A helical binder faces a mixed chemical problem on this metalloregulator, an ArsR/SmtB family transcription factor from Brevundimonas. The site combines nonpolar helix faces with charged side chains and loops that expose backbone polar groups. The binder must cover the former without leaving the latter buried and unpaired. All structures and binding effects here are computed, not measured, and may be mistaken.

Target sequence: MQPLSHPPDDALSLERIFHALGDPARLTIFRRIARGDGLACGEVCAVMPRSTLSVHTRILRDAGLIRSERRGKSVISRVRAEALEARFPGLLNLALTAPAVTFD

Starting binder, a 75-residue minibinder: SPELDRIAESIARTVLRKEDAKRRALERARRRLESASGAEAERLRAEIERLEEKLKNHARLREFMYELIEYYRAQ

This is the structural model for those sequences.
């Protein structure tokens, strides 16, 4: 089983982050992960198909917003909070306090 | 800042265009409903309801994206 790929801390860009969060489903997924501290795919998949979730989480991962690890048959994701706060102060707080969106 | 300007333009290209497309689809569905009946009217009412919900989500997304841009402009 291949490990999931993540950009290094110094390759994070605000433009890629805006693009990744610029979708109602992805913003919702990101908030759920941030509040749930490592939510498994099954808990988030209750609200959307697994293949759709996989595409969205890949986009969040590629933007450097989350780190994902395979744990058995599950994928556990956590927000890269320290890297985001160091590079983009305030971003995580604004994302977590913005008005709620639902899945599309 | 040139970076924030590029980001704002990208939001217009992606987020705002998707919102506008759904708004136009909603307007078209409402117009069709004015002369529809039976099963077609029921289908259009369901489509309108789905589009209205999607537009609420897009409006909240738009508000977040611009709040984030303004936050970084003020830094």
């Amino acid at each position: 089983m291949q490990p999931l790929s993540h950009p290094p801390d110094d390759a994070l860009s605000l433009e890629r982050i805006f693009h990744a969060l610029g979708d109602p489903a992805r913003l919702t997924i990101f908030r759920r992960i941030a509040r749930g501290d490592g939510l498994a795919c099954g808990e988030v998949c209750a609200v959307m198909p697994r293949s759709t979730l996989s595409v969205h989480t890949r986009i969040l991962r590629d933007a450097g917003l989350i780190r994902s690890e395979r744990r058995g048959k599950s994928v556990i994701s956590r927000v890269r909070a320290e890297a985001l706060e160091a590079r983009f102060p305030g971003l995580l707080n604004l994302a977590l306090t913005a008005p709620a969106v639902t899945f599309d | 800042s040139p970076e924030l300007d590029r980001i704002a333009e990208s939001i217009a290209r992606t987020v705002l265009r998707k919102e506008d497309a759904k708004r136009r689809a909603l307007e078209r569905a409402r117009r069709r409903l004015e002369s529809a009946s039976g099963a077609e009217a029921e289908r259009l009412r369901a489509e309108i309801e789905r589009l209205e919900e999607k537009l609420k989500n897009h409006a909240r997304l738009r508000e977040f994206m611009y709040e984030l841009i303004e936050y970084y402009r003020a830094q």

Binder helix 1 lies against target Leu14, Glu15 and Phe18. Helix 2 runs from the target's C-terminal tail, past Pro24 and Gly22, to Phe88 and Leu94. Every mutation is in the binder and is made on the current lead, initially the starting design.

## Variant 1: Val15Leu

The Val15Leu variant is predicted to bind about as strongly as the current lead. Both side chains only graze target Gly22 from helix 1, so the extra carbon finds little use. Elsewhere, binder Ser10 and Lys18 gain polar contacts with target His19 and Asp23, while binder Phe64 loses target Leu21. The lead is unchanged.

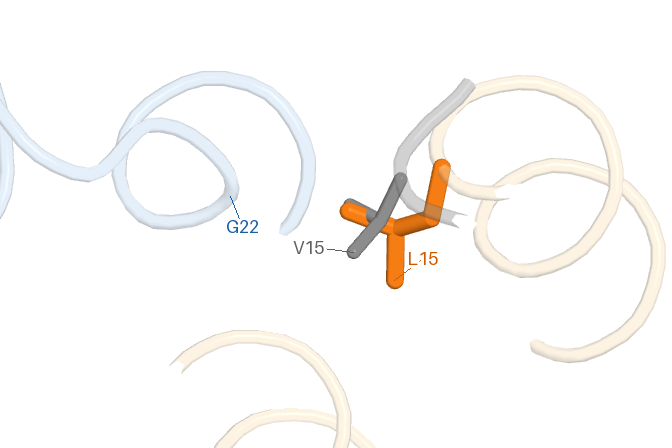
Val15Leu beside target Gly22, with the old side chain gray, the new one orange and target residues blue. Each close-up shows one of several predicted models, with close polar atoms joined by dashes; a bond that most other predictions lack is treated as absent in the text.

## Variant 2: Ile7Leu, Glu53Gln, Asn57Met, Tyr71Ser

Binding after these mutations is predicted to be weaker. Leu7 keeps isoleucine's partners, and Gln53 gives up a marginal contact. In helix 2, Met57 exchanges asparagine's hydrogen bonds to target Thr102 for packing against Pro24 and Phe103, while the small Ser71 no longer reaches target Gly90. Either loss could contribute, but their effects cannot be separated.

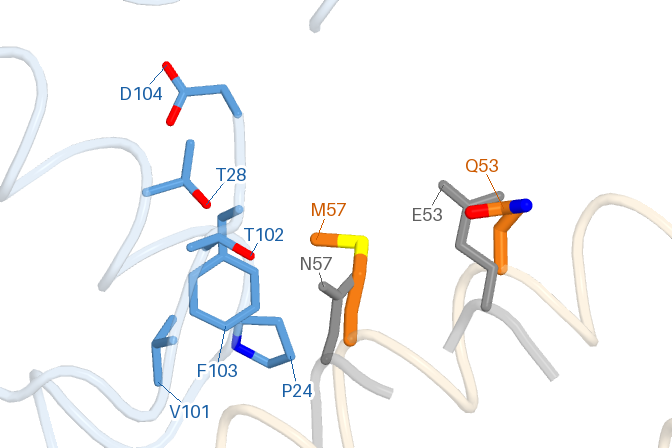
Asn57Met and Glu53Gln near target Pro24 and Val101 through Asp104.

## Variant 3: Glu3Phe, Lys54Glu, Asn57Asp, Tyr71Lys

The binder bearing these mutations is expected to engage the target less tightly than the current lead. Phe3 and Glu54 lose already faint contacts. Asp57 packs against target Val101 and Phe103 without hydrogen bonding to Thr102, perhaps because a carboxylate lacks the amide's donor group. Lys71 retains target Leu94 but not Gly90. No single mutation can be blamed.

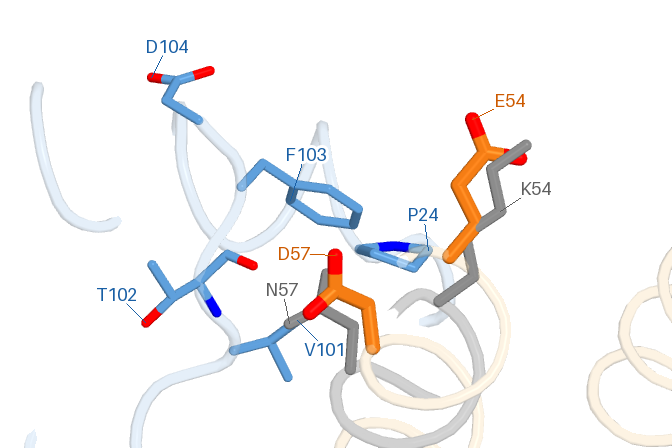
Asn57Asp and Lys54Glu near target Pro24, Thr102 and Asp104.

## Variant 4: Arg6Gly, Asn57Pro, Leu61Gln, Leu68Phe

This variant is predicted to bind far less strongly, and its placement on the target is uncertain. In the lead, Arg6 forms a salt bridge with target Glu15, Leu61 covers target Gly22 through Pro24, and Leu68 lies between target Phe18 and Leu94. Glycine removes the charge, glutamine makes a packing position polar, and phenylalanine adds bulk. Proline may also distort helix 2.

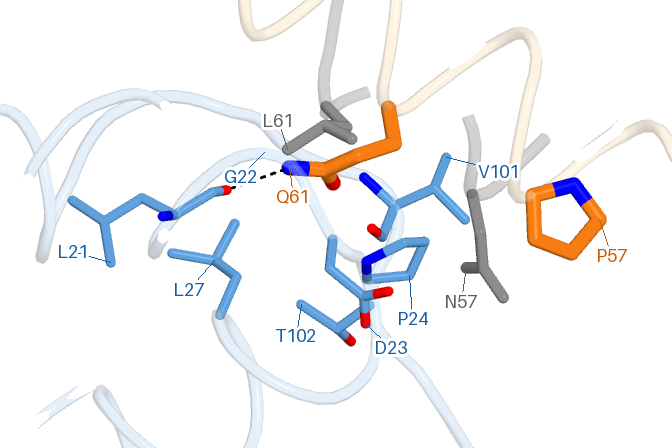
Leu61Gln and Asn57Pro near target Gly22, Pro24 and Thr102.

## Variant 5: Met65Ile

Predicted binding after Met65Ile is much weaker. Methionine reaches from helix 2 to target Phe18 and Gly22, whereas isoleucine merely brushes Gly22. Binder Ile69 also loses Phe18, and binder Tyr72 loses its hydrogen bond to the backbone of target Phe88. With these neighbors, the shorter, branched side chain appears to seat the helix poorly.

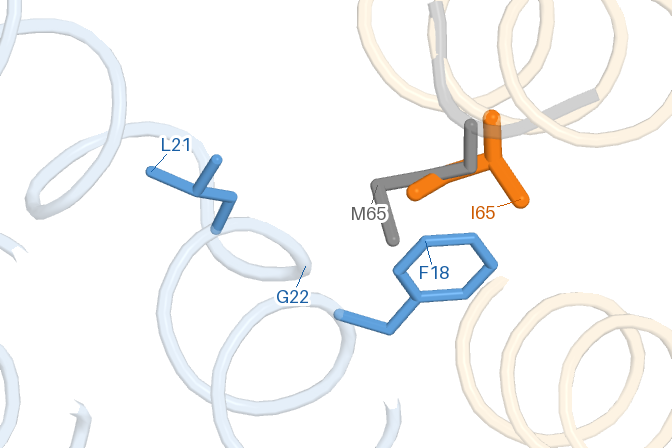
Met65Ile beside target Phe18, Leu21 and Gly22.

## Variant 6: Leu4Arg, Arg6Tyr, Arg60Ile, Met65Arg

The binder bearing these mutations is predicted to engage the target far less tightly, with no reliable binding geometry. Leu4 was only near target Leu14, but Tyr6 cannot form the salt bridge to target Glu15, and Ile60 cannot reproduce arginine's hydrogen bond to the backbone of target Ala100. Arg65 brings charge to a position facing target Phe18. Any of these could contribute.

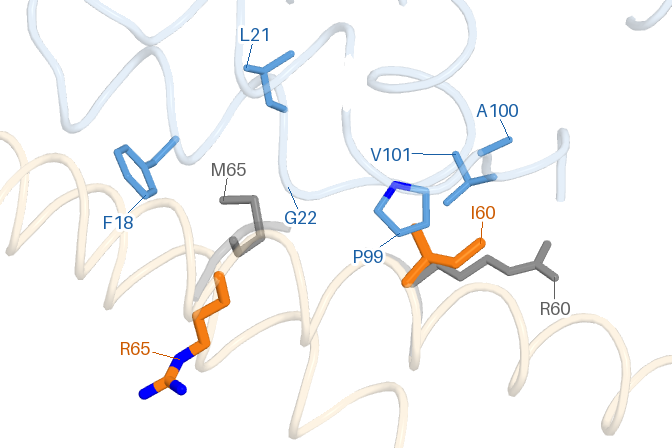
Arg60Ile and Met65Arg, overlaid on the earlier design's pose, near target Phe18, Gly22, Ala100 and Val101.

## Variant 7: Ile7Arg, Val15Ile, His58Tyr, Met65Gln

This variant is expected to bind much less strongly. Ile15 and Tyr58 keep their predecessors' contacts. Arg7, however, retains target Glu15 while losing Leu14 and Phe18, and Gln65 trades packing on target Phe18 and Gly22 for a hydrogen bond to the Leu21 backbone. Binder Tyr71 also lets go of target Gly90 and Leu94. New contacts elsewhere apparently fail to repay the lost nonpolar coverage.

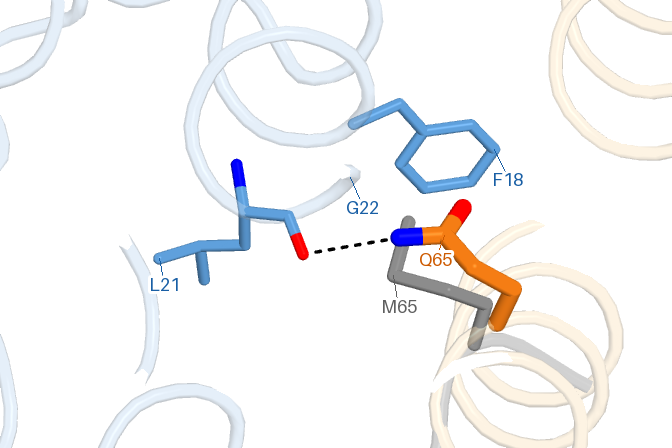
Met65Gln beside target Phe18, Leu21 and Gly22.

## Variant 8: Arg60Gln, Glu67Asp, Tyr71Ala, Tyr72Ile

Binding after these helix 2 mutations is modelled as weaker. Gln60 preserves arginine's contacts, and Asp67 packs against target Leu94. Ala71 hardly reaches Leu94, while Ile72 touches target Leu14 and Phe18 but gives up tyrosine's packing on Phe88 and its hydrogen bonds to the nearby backbone. Removing both rings plausibly loosens this end of the interface.

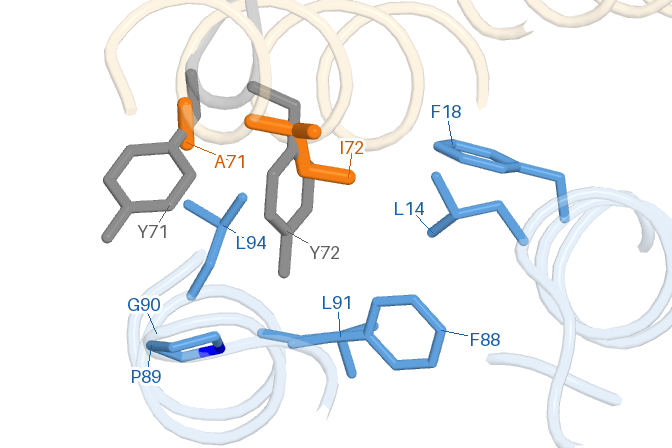
Tyr72Ile and Tyr71Ala near target Leu14, Phe88, Gly90 and Leu94.

## Variant 9: Ile7Leu

The binder bearing Ile7Leu alone is expected to engage the target less tightly than the current lead. Both isomers pack from helix 1 against target Leu14, Glu15 and Phe18, so the contacts do not explain the result. The position of the branch may affect how closely they fit.

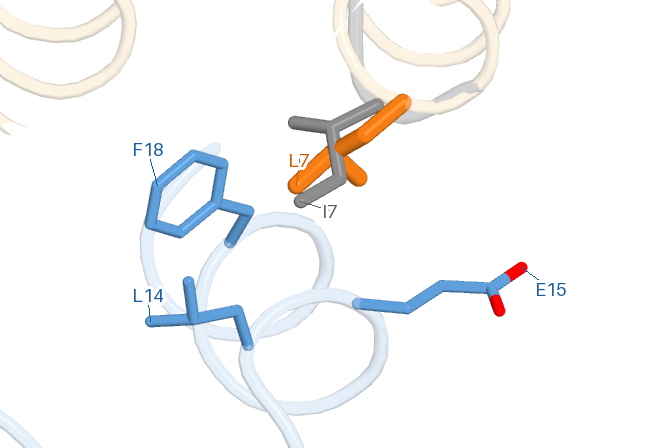
Ile7Leu against target Leu14, Glu15 and Phe18.

## Variant 10: Leu68Val

The Leu68Val variant is computed to bind about as strongly as the current lead. Valine keeps leucine's contacts with target Phe18 and Leu94 and adds Leu91. This helix 2 position seems to tolerate a smaller aliphatic group, but the mutation is not carried forward.

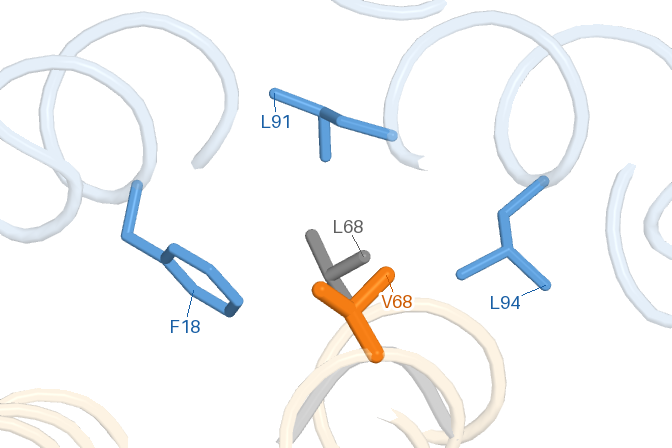
Leu68Val among target Phe18, Leu91 and Leu94.

## Variant 11: Glu3Gly

Predicted binding after Glu3Gly is weaker. Glutamate only skims target Leu14 and Glu15, and glycine makes no lasting contact. Farther away, binder Asn57 loses a hydrogen bond to target Thr102 and binder Tyr71 loses target Gly90. Glycine may loosen the start of helix 1, since the local contacts explain little.

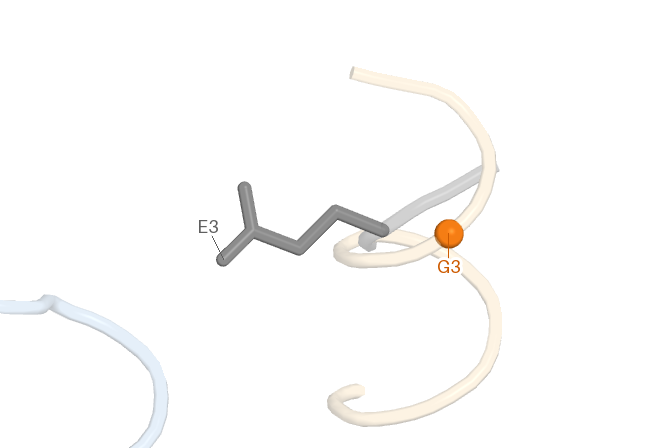
Glu3Gly, with the old binder overlaid on the new pose and no target residue close enough to draw.

## Variant 12: Leu4Met, Leu61Val, Met65Ile, Tyr72Phe

The binder bearing these mutations is predicted to engage the target more tightly and becomes the current lead. Met4 reaches target Phe18, which leucine did not, and Val61 still covers target Gly22 through Pro24. Phe72 gives up the hydroxyl's hydrogen bonds but packs against target Leu14, Phe18, Phe88 and Leu91. Binder Lys18 and His58 gain polar contacts with target Asp23 and Asp104.

Ile65, unfavorable alone, now packs against both Phe18 and Gly22 of the target. Its changed neighbors may let helix 2 settle differently. All four mutations are carried forward, and the credit belongs to the combination.

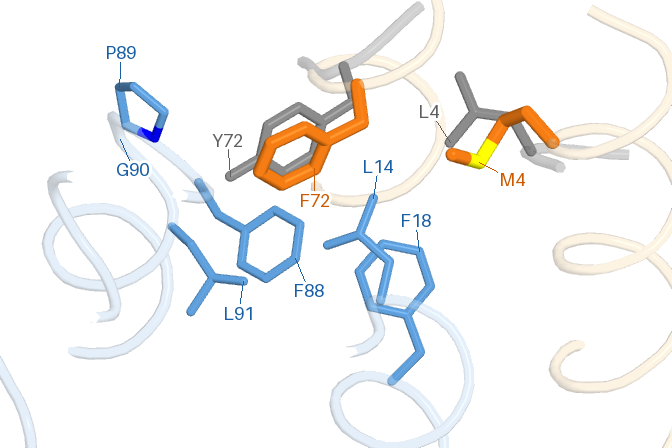
Tyr72Phe and Leu4Met near target Leu14, Phe18, Phe88 and Leu91.

## Variant 13: Ser10Gln, Leu68Met, Tyr71Pro, Phe72Leu

This variant is expected to bind far less strongly than the current lead, and no dependable pose emerges. In the lead, Ser10 hydrogen bonds to target His19, and Tyr71 to the backbone of target Pro89. Gln10 and Met68 change the reach of their side chains, Leu72 removes a well-packed ring, and Pro71 both removes a ring and threatens the helix. The individual costs are unknown.

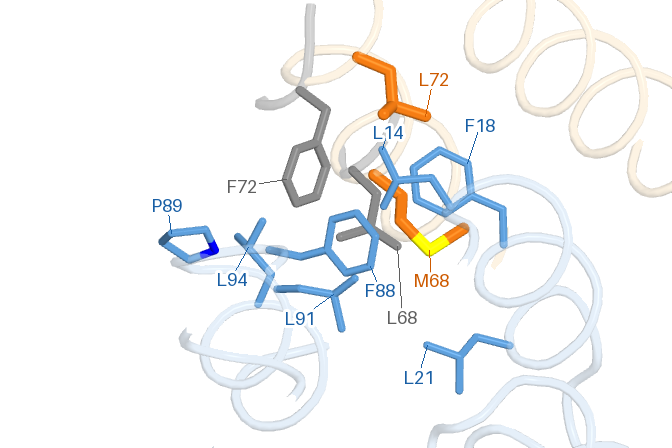
Leu68Met and Phe72Leu, overlaid on the earlier design's pose, near target Phe18, Phe88 and Leu94.

## Variant 14: Ile11Asp

Binding after Ile11Asp is predicted to be much weaker. Isoleucine packs from helix 1 against target Phe18 and His19, while aspartate keeps only Phe18. A carboxylate pressed against an aromatic face likely sheds water without gaining a compensating partner.

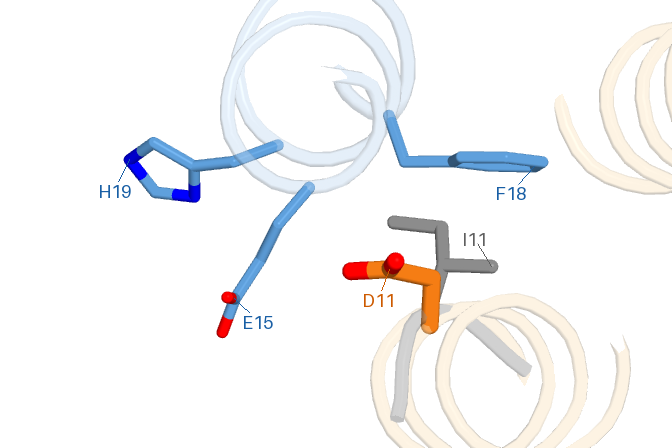
Ile11Asp beside target Glu15, Phe18 and His19.

## Variant 15: Ile7Asn, Ser10Asn, Val61Ser, Ile69Trp

The binder bearing these mutations is expected to engage the target far less tightly, and its pose is unresolved. Asn7 and Ser61 put polar groups where aliphatic ones covered target Phe18 and Pro24, respectively. Asn10 alters the partner of target His19, and Trp69 may crowd Phe18, which isoleucine contacted. These remain possibilities, as none is tested alone.

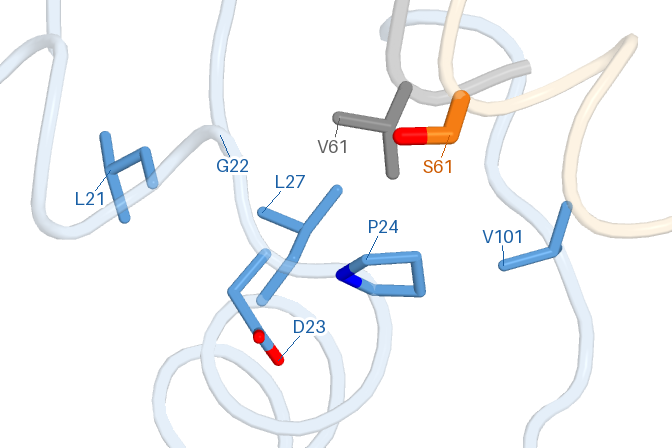
Val61Ser near target Gly22, Asp23 and Pro24.

## Variant 16: Ile11Val

The Ile11Val variant is predicted to bind more strongly and becomes the current lead. Valine packs against target Phe18 and His19 just as isoleucine did, so the contacts leave the gain unexplained. Taken with Ile11Asp, it suggests that this position suits a compact nonpolar side chain.

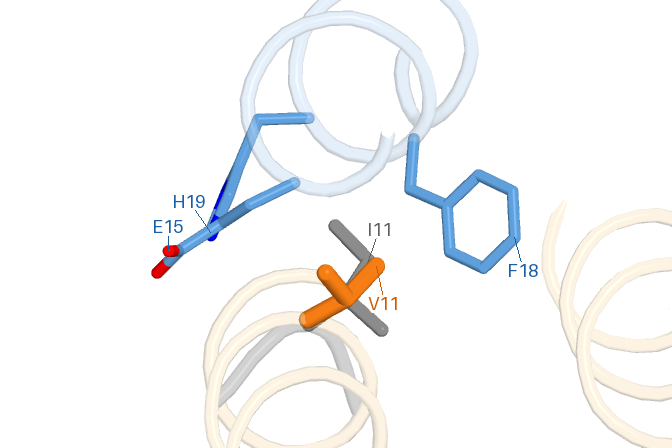
Ile11Val beside target Glu15, Phe18 and His19.

## Variant 17: Phe64His

Modelled binding after Phe64His is weaker. From helix 2, phenylalanine packs among target Leu21, Leu27, Leu94, Ala95 and Ala98. Histidine loses Leu21 and Leu94, and its smaller, polar ring probably suits this hydrocarbon pocket less well. Binder Lys22 replaces Lys54 in a salt bridge with target Asp104. The mutation is not kept.

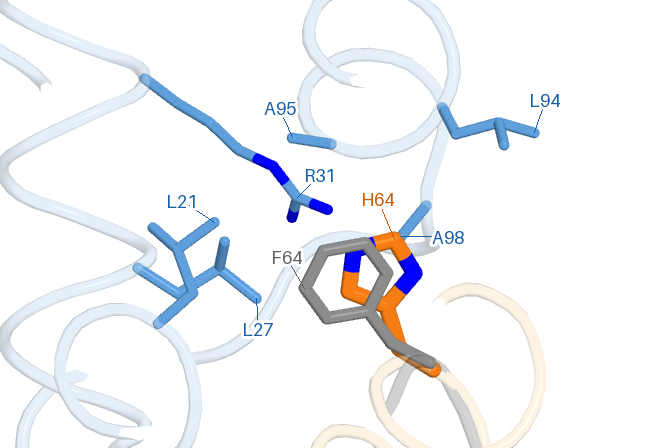
Phe64His among target Leu21, Leu27, Leu94, Ala95 and Ala98.

## What the predictions favor

The best design is variant 16, which carries Leu4Met, Ile11Val, Leu61Val, Met65Ile and Tyr72Phe. It has a confidently modelled interface and is predicted to bind far more strongly than the starting design.

Final sequence: SPEMDRIAESVARTVLRKEDAKRRALERARRRLESASGAEAERLRAEIERLEEKLKNHARVREFIYELIEYFRAQ

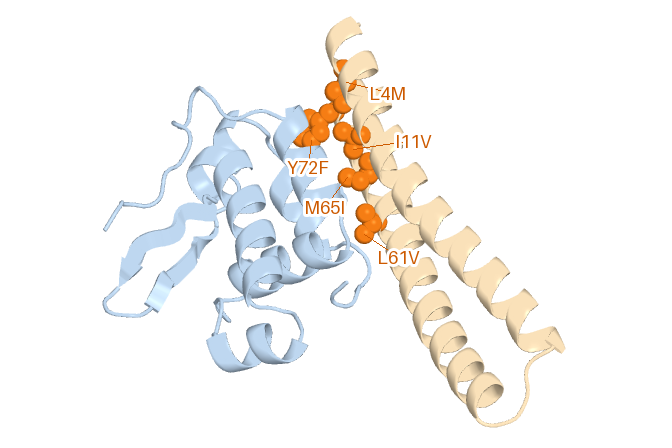
The final complex, with the target pale blue, the binder pale orange and side chains that differ from the start as orange spheres.

The predictions favor nonpolar coverage of target Phe18 from both helices, through binder positions 4, 7, 11, 65, 68, 69 and 72. Shape matters within this cluster: isoleucine is preferred to leucine at 7, valine to isoleucine at 11, and either leucine or valine serves at 68. Isoleucine at 65 is favored only alongside its companion mutations.

Around this cluster, the modelled interface uses an aliphatic residue at 61 over target Gly22 through Pro24, phenylalanine at 64 in the pocket by target Leu27, and aromatic rings at 71 and 72 against the target's Phe88 to Gly90 loop. At the rim, binder Arg6, Ser10, Lys18, Lys54 and Asn57 pair with target Glu15, His19, Asp23, Asp104 and Thr102, respectively, though none is mutated in isolation.

The predictions argue against charged or polar side chains at the nonpolar packing positions, most directly at 11 and 64, and against glycine at 3. With less certainty, since they come only from combined mutations, they also disfavor proline within helix 2 and removal of the rings at 71 and 72.